# A minibinder on L-threonylcarbamoyladenylate synthase

We begin with a three-helix minibinder of 63 residues, which lays its first helix along our target, L-threonylcarbamoyladenylate synthase. Every structure and binding effect here comes from prediction, not measurement.

The target: MLIGTDIKKASEIIKKNGIVIYPTETVYGIGANIFSNIALEKVFAIKKRDKDKPVSVAVSDLKMMEDLVYIEEKERYFIQKFLPGPVTVVLNKKDKVPDMLTSGSELVGIRFPLHETTIKLIQLAGVPITSTSANFSGEAPPRSVGEIRVGADYIIDGGECKGQPSTVVDLVNRKIIRIGARFEEVRAALENF

The starting design: MLTEKEREEVIFMLANTMYKNGIEQGMTFEEIVEVAREDAASDDEAERLVVHLKVAKEWHEFA

Backbone model:
Amino acid sequence: MLIGTDIKKASEIIKKNGIVIYPTETVYGIGANIFSNIALEKVFAIKKRDKDKPVSVAVSDLKMMEDLVYIEEKERYFIQKFLPGPVTVVLNKKDKVPDMLTSGSELVGIRFPLHETTIKLIQLAGVPITSTSANFSGEAPPRSVGEIRVGADYIIDGGECKGQPSTVVDLVNRKIIRIGARFEEVRAALENF
Amino acid sequence: MLTEKEREEVIFMLANTMYKNGIEQGMTFEEIVEVAREDAASDDEAERLVVHLKVAKEWHEFA
């Protein structure tokens, strides 16, 4: 398992359906090409994650996000308030988002991370990647490379992350799924939704 | 490995996204800067985001 800062190498690994661990403004995540069922199987296996538990998607820009999900006007207003940033928004997926990723649900979580290295990784890879913390399912998410216990083909060492996971908000059903970063602002915005 | 140019291009894109979103939300410039400082991955990223936020503001005021 290689650890380094070579983002071009990491992006080529993603393109070849490999697994890259990457930093964000919250915690380290596991990245795989979401359009590759082989890569997705690796992510579930690495995390020891029940396939009934969906995985979110990280995007590099709002255009990439729009290619994956349906966004209504009120949802767009909400997205503009929090993205890019440490909030995951759940929306209705388009057909191109694989059912395996969402465990058969019509809903998918989207992350637009505020992290220059990871944005560049996604840009160079040219595909959206998985957004799930780099830990065995049920364990604490890692803030640093030294805390990572799961395997990958490459780990991008971006130093220490802040450690508070994103708040997850379901904009379709208008509820908060997970309390995390910016929770009070998300809750207040949802009340006016 | 990211070059300085590549890093600045990404930060420029992120800052302009945040600025445009914030203005459309009715946020003051100071509120947009506060969010960038709070949410940035590091103090370095925050400082560089703020530099580019100021440039974005100047462009909009010039036009």

Binder V10, L14, T17 and M18 face a largely hydrophobic target surface around P84, F112, L114 and I119. The second helix reaches target K162 and R182, and the third lies near E116. We compare each step with the parent sequence, the best design so far.

## V to L at position 10, V to A at position 35

These mutations are predicted to render the binder far less potent. In the parent sequence, V10 rests against target E116, I119 and K120, and V35 against R182. The variant has no reliable pose; crowding at one site or lost packing at the other could be responsible.

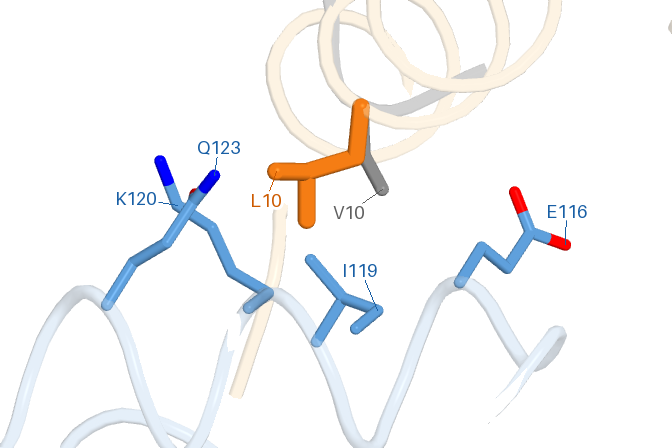
V to L at position 10, overlaid on the earlier pose, with the old side chain gray, the new orange, and target E116, I119 and K120 blue. Dashes in these pictures mark polar contacts in a single prediction; only those that persist from model to model count as bonds in the text.

## L to E at position 14

With this glutamate, predicted binding is sharply down. L14 nestles among target P84, F112, L114 and I119. Burying a charge there is probably costly, and no convincing complex emerges.

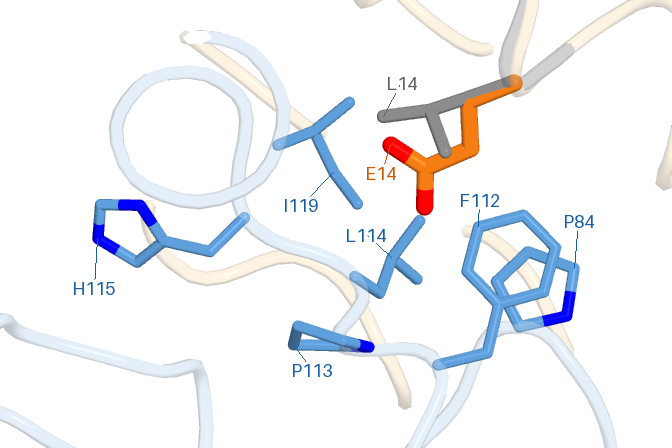
L to E at position 14, overlaid near target P84, F112 and L114.

## M to Q at position 13, R to E at position 48

This pair's modelled interface is likely far worse. M13 only grazes the target, while R48 forms a salt bridge with target E116. Charge reversal could bring repulsion, but with two mutations and an uncertain pose we cannot assign blame.

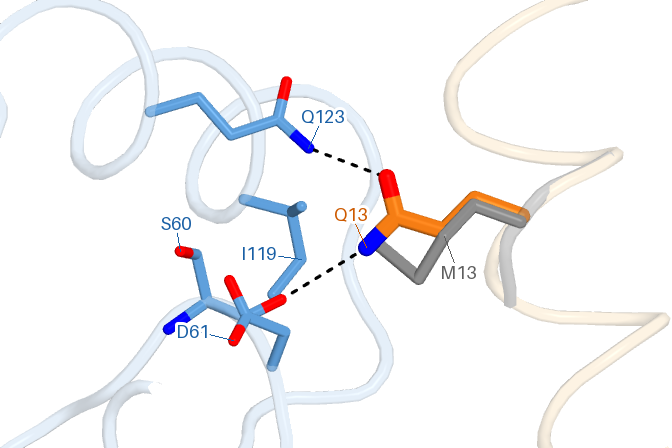
M to Q at position 13, near target S60, I119 and Q123.

## L to F at position 2

Phenylalanine is expected to make the binder much less potent. L2 lies against target I7 and K120, where a rigid ring may not fit. The variant cannot be placed reliably.

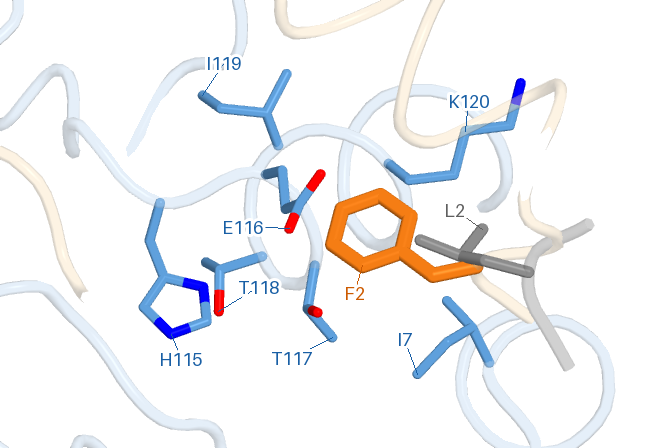
L to F at position 2, overlaid near target I7 and K120.

## L to M at position 2

Methionine also sends predicted binding far down, again without a dependable pose. It is flexible and hydrophobic, so the two results suggest that target I7 and K120 suit leucine's particular branched shape.

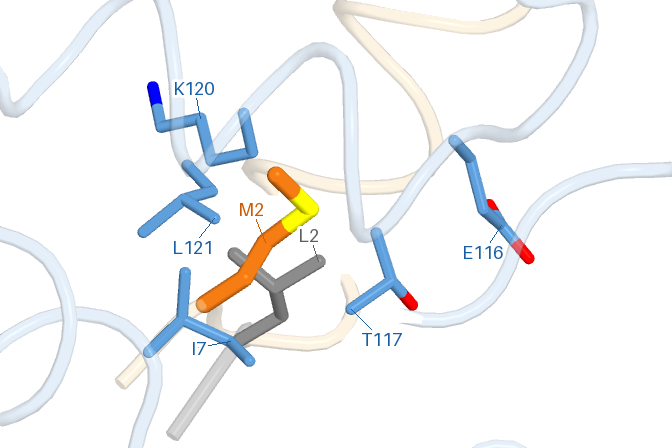
L to M at position 2, overlaid near target I7 and K120.

## D to F at position 39

The computed interface with this mutation is likely much poorer. D39 touches target P86 and pairs with R182. A bulky, nonpolar ring probably suits that spot badly, though we have no trustworthy pose to inspect.

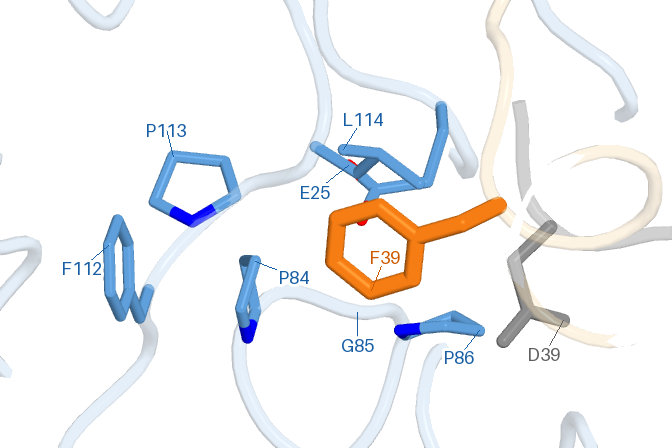
D to F at position 39, overlaid near target P86 and L114.

## E to D at position 6, A to R at position 41

Together, these leave the binder far less potent in prediction. E6 leans on target K120, and A41 on target E25 and H115. Shortening the first or enlarging the second might explain why the variant finds no clear placement.

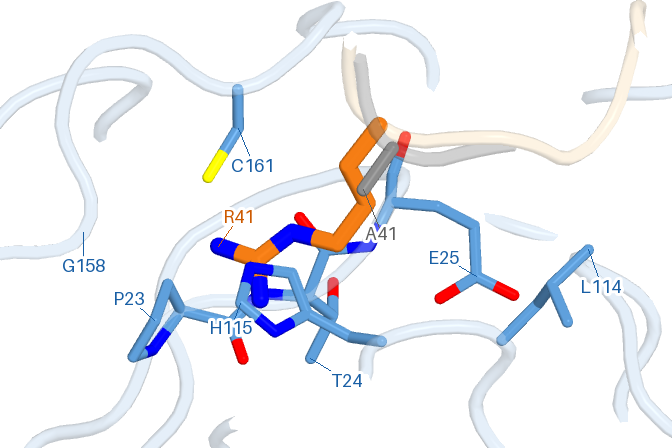
A to R at position 41, overlaid near target E25 and H115.

## D to N at position 39

With asparagine, predicted binding is up. The salt bridge to target R182 disappears, yet N39 packs against both P86 and R182. Recalling phenylalanine, we can infer that a compact polar side chain matters more here than charge. This variant becomes the parent sequence.

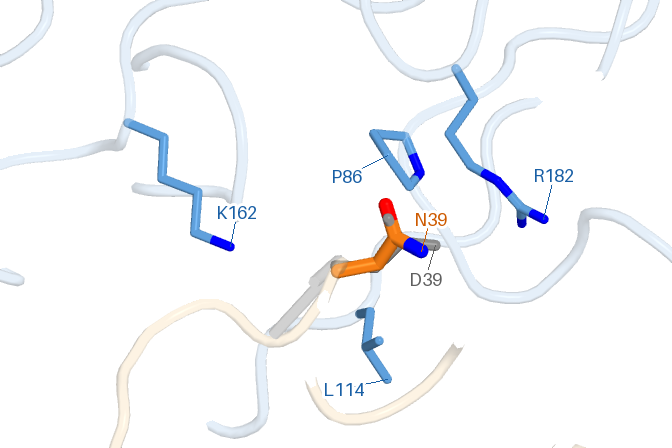
D to N at position 39, near target P86 and R182.

## E to D at position 38

The predicted interface is likely about equal to the parent sequence's. Aspartate avoids a close approach to negatively charged target E185, with no evident benefit. Both residues hydrogen-bond to target K162 through their backbone, which may explain the tolerance. We keep E38.

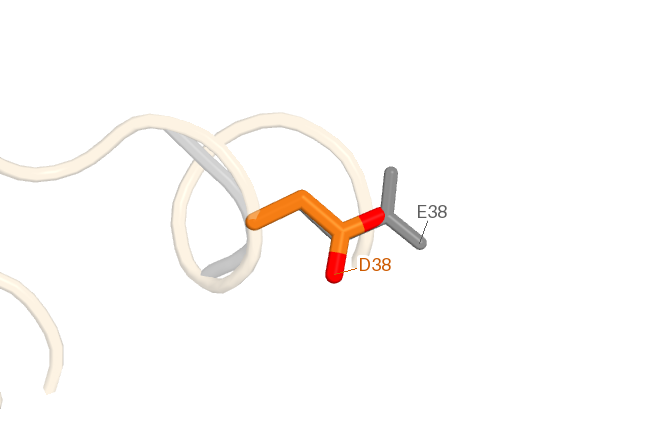
E to D at position 38, with no target residue close enough to draw.

## A to I at position 40

Isoleucine renders the modelled binder far less potent. It keeps alanine's backbone hydrogen bond to target K162 and adds contact with L114, but binder L49 loses its own contact there. The extra bulk may displace a neighbour.

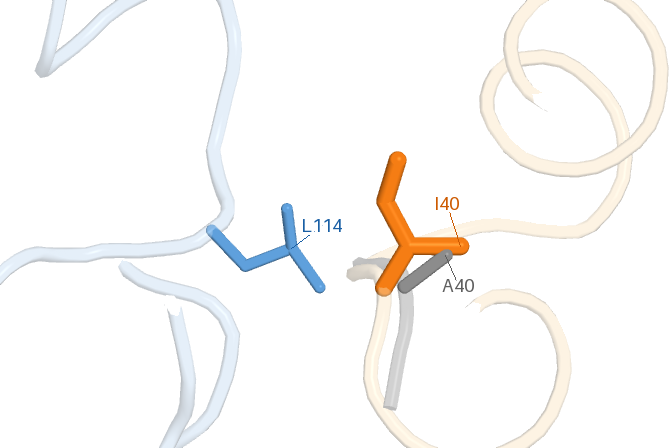
A to I at position 40, beside target L114.

## Q to Y at position 25, F to Q at position 62

With this pair, predicted binding rises. Q25 touches target Y77, Q80 and K81 and hydrogen-bonds to Y77's backbone. Y25 lies against Y77 and K81, bonding to Y77 through its own backbone. A ring plausibly suits those aromatic and lysine neighbours. Position 62 makes no steady target contact before or after, but neither mutation is tested alone, so credit stays with the pair. Both enter the parent sequence.

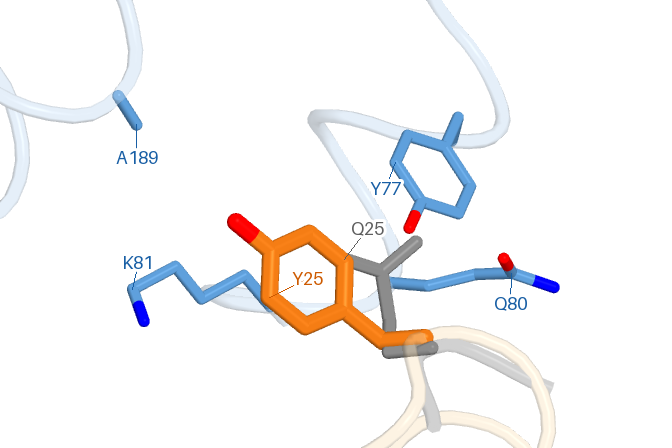
Q to Y at position 25, near target Y77, Q80 and K81.

## N to E at position 21, L to I at position 49

The computed interface for these two is likely worse. E21 gains contact with target L62 and a salt bridge to R76, but loses asparagine's hydrogen bond to the L83 backbone. I49, like leucine, touches target L114. The lost bond may matter, though either mutation could contribute.

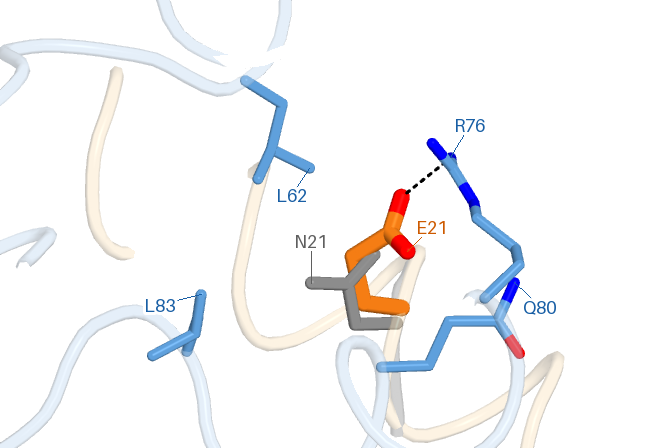
N to E at position 21, near target R76, Q80 and L83.

## E to F at position 9, M to Y at position 18

These mutations are expected to leave the binder much less potent. E9 merely brushes target K120, whereas M18 fits against P84 and L114. Tyrosine might crowd that patch, but the pose is unresolved and the two effects are inseparable.

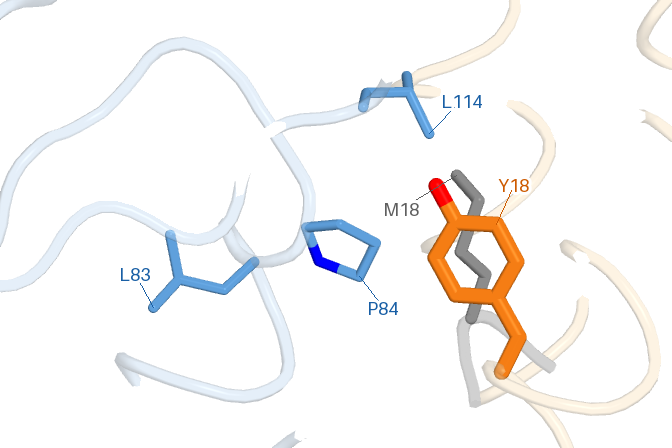
M to Y at position 18, near target L83, P84 and L114.

## A to V at position 40

With valine, predicted binding falls steeply. The backbone bond to target K162 survives and contact with L114 appears, but binder A41 loses target E25 and H115. Even modest bulk seems to disturb this loop.

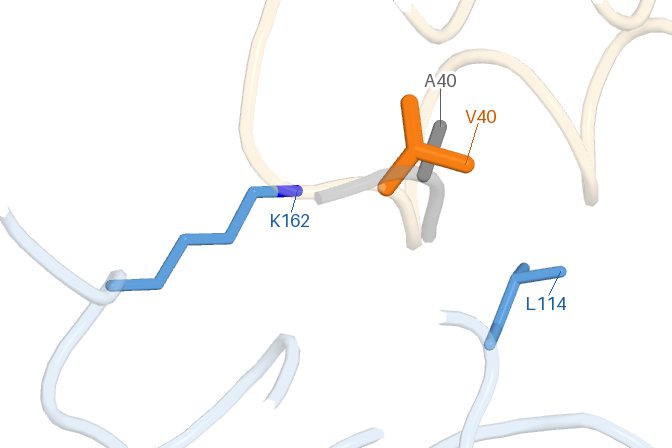
A to V at position 40, near target L114 and K162.

## A to L at position 40

The modelled interface with leucine is likely far worse. L40 reaches target L114 but loses the bond to K162. The pose shifts, and binder L2 leaves target I7 and K120. All three larger residues point to limited room here.

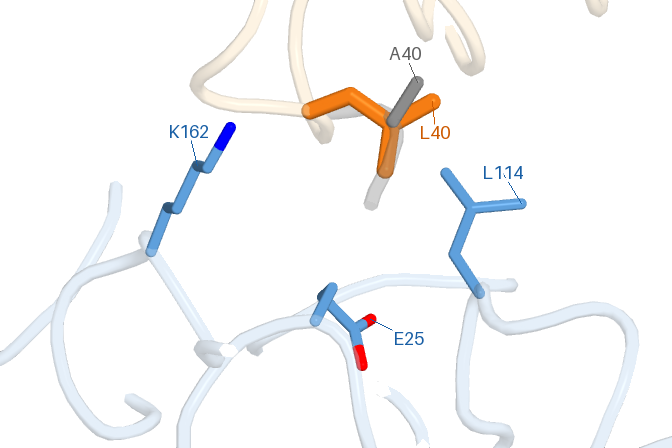
A to L at position 40, near target E25, L114 and K162.

## E to M at position 6, L to R at position 14

This pair is predicted to make the binder far less potent. It removes a negative charge beside target K120 and puts a positive one into the hydrophobic patch around F112. Either could hurt, and no credible pose results.

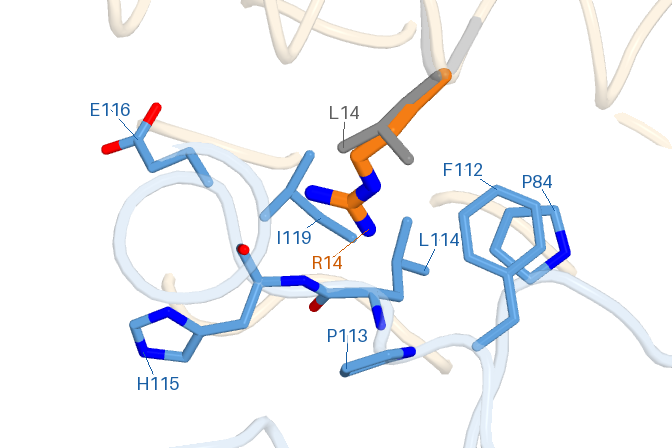
L to R at position 14, overlaid near target F112, L114 and I119.

## Y to L at position 25

With leucine, computed binding is far down. L25 touches target R76, Y77 and Q80, giving up the K81 contact and the hydrogen bond to Y77. Some contacts appear elsewhere, but binder L14 and M18 lose target L114, and binder N21 loses its bond to L83. Tyrosine may help seat the whole helix.

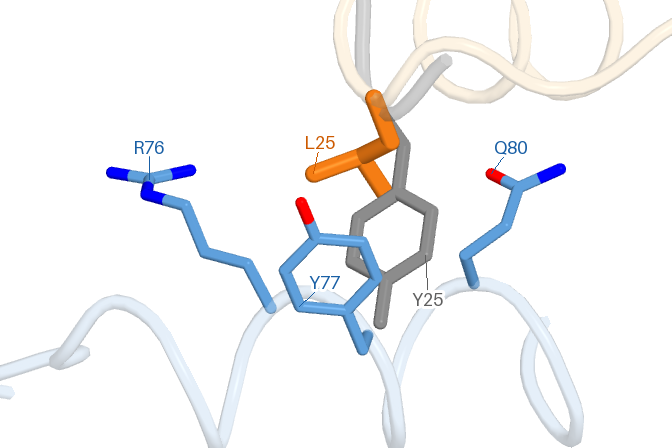
Y to L at position 25, with the old binder overlaid on the new pose, near target R76, Y77 and Q80.

## L to R at position 14

With arginine alone, the predicted interface is likely much worse, and no reliable pose replaces leucine's snug fit. So this mutation needs no partner to do damage. Both charges fare badly here, suggesting that the patch requires a nonpolar residue.

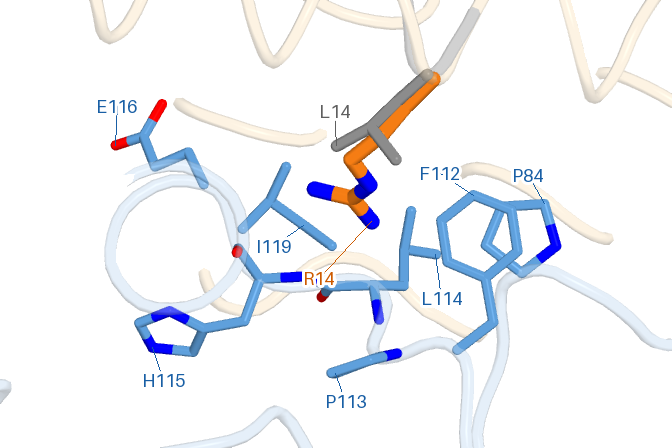
L to R at position 14, overlaid near target P84, F112 and L114.

## The final design and what the target favors

Our best design carries D to N at position 39, Q to Y at position 25 and F to Q at position 62. Its predicted binding is far better than the starting design's, with a confidently modelled interface.

The final sequence: MLTEKEREEVIFMLANTMYKNGIEYGMTFEEIVEVARENAASDDEAERLVVHLKVAKEWHEQA

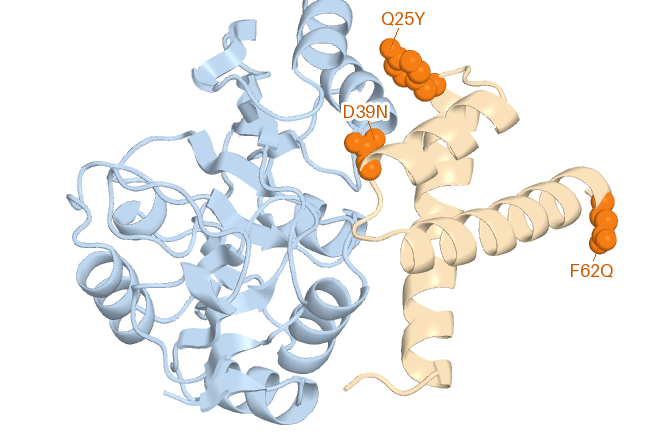
The final complex, with the target pale blue, the binder pale orange and the mutated side chains as orange spheres.

So what do the predictions favor? They favor a nonpolar centre on the binder's first helix: L14, flanked by V10 and M18, against target P84, F112, L114 and I119. Toward one end, they prefer leucine at binder position 2. Toward the other, they favor a hydrogen-bonding N21 and an aromatic Y25 beside target Y77 and K81. Remember that the evidence for positions 10, 18 and 21 comes only from paired mutations.

Near target P86 and R182, they favor a compact, neutral asparagine at binder position 39, followed by a small alanine at 40, while position 38 accepts either acid. They disfavor charge at 14, phenylalanine at 39, leucine at 25 and added bulk at 40, where a new local contact repeatedly comes with losses elsewhere.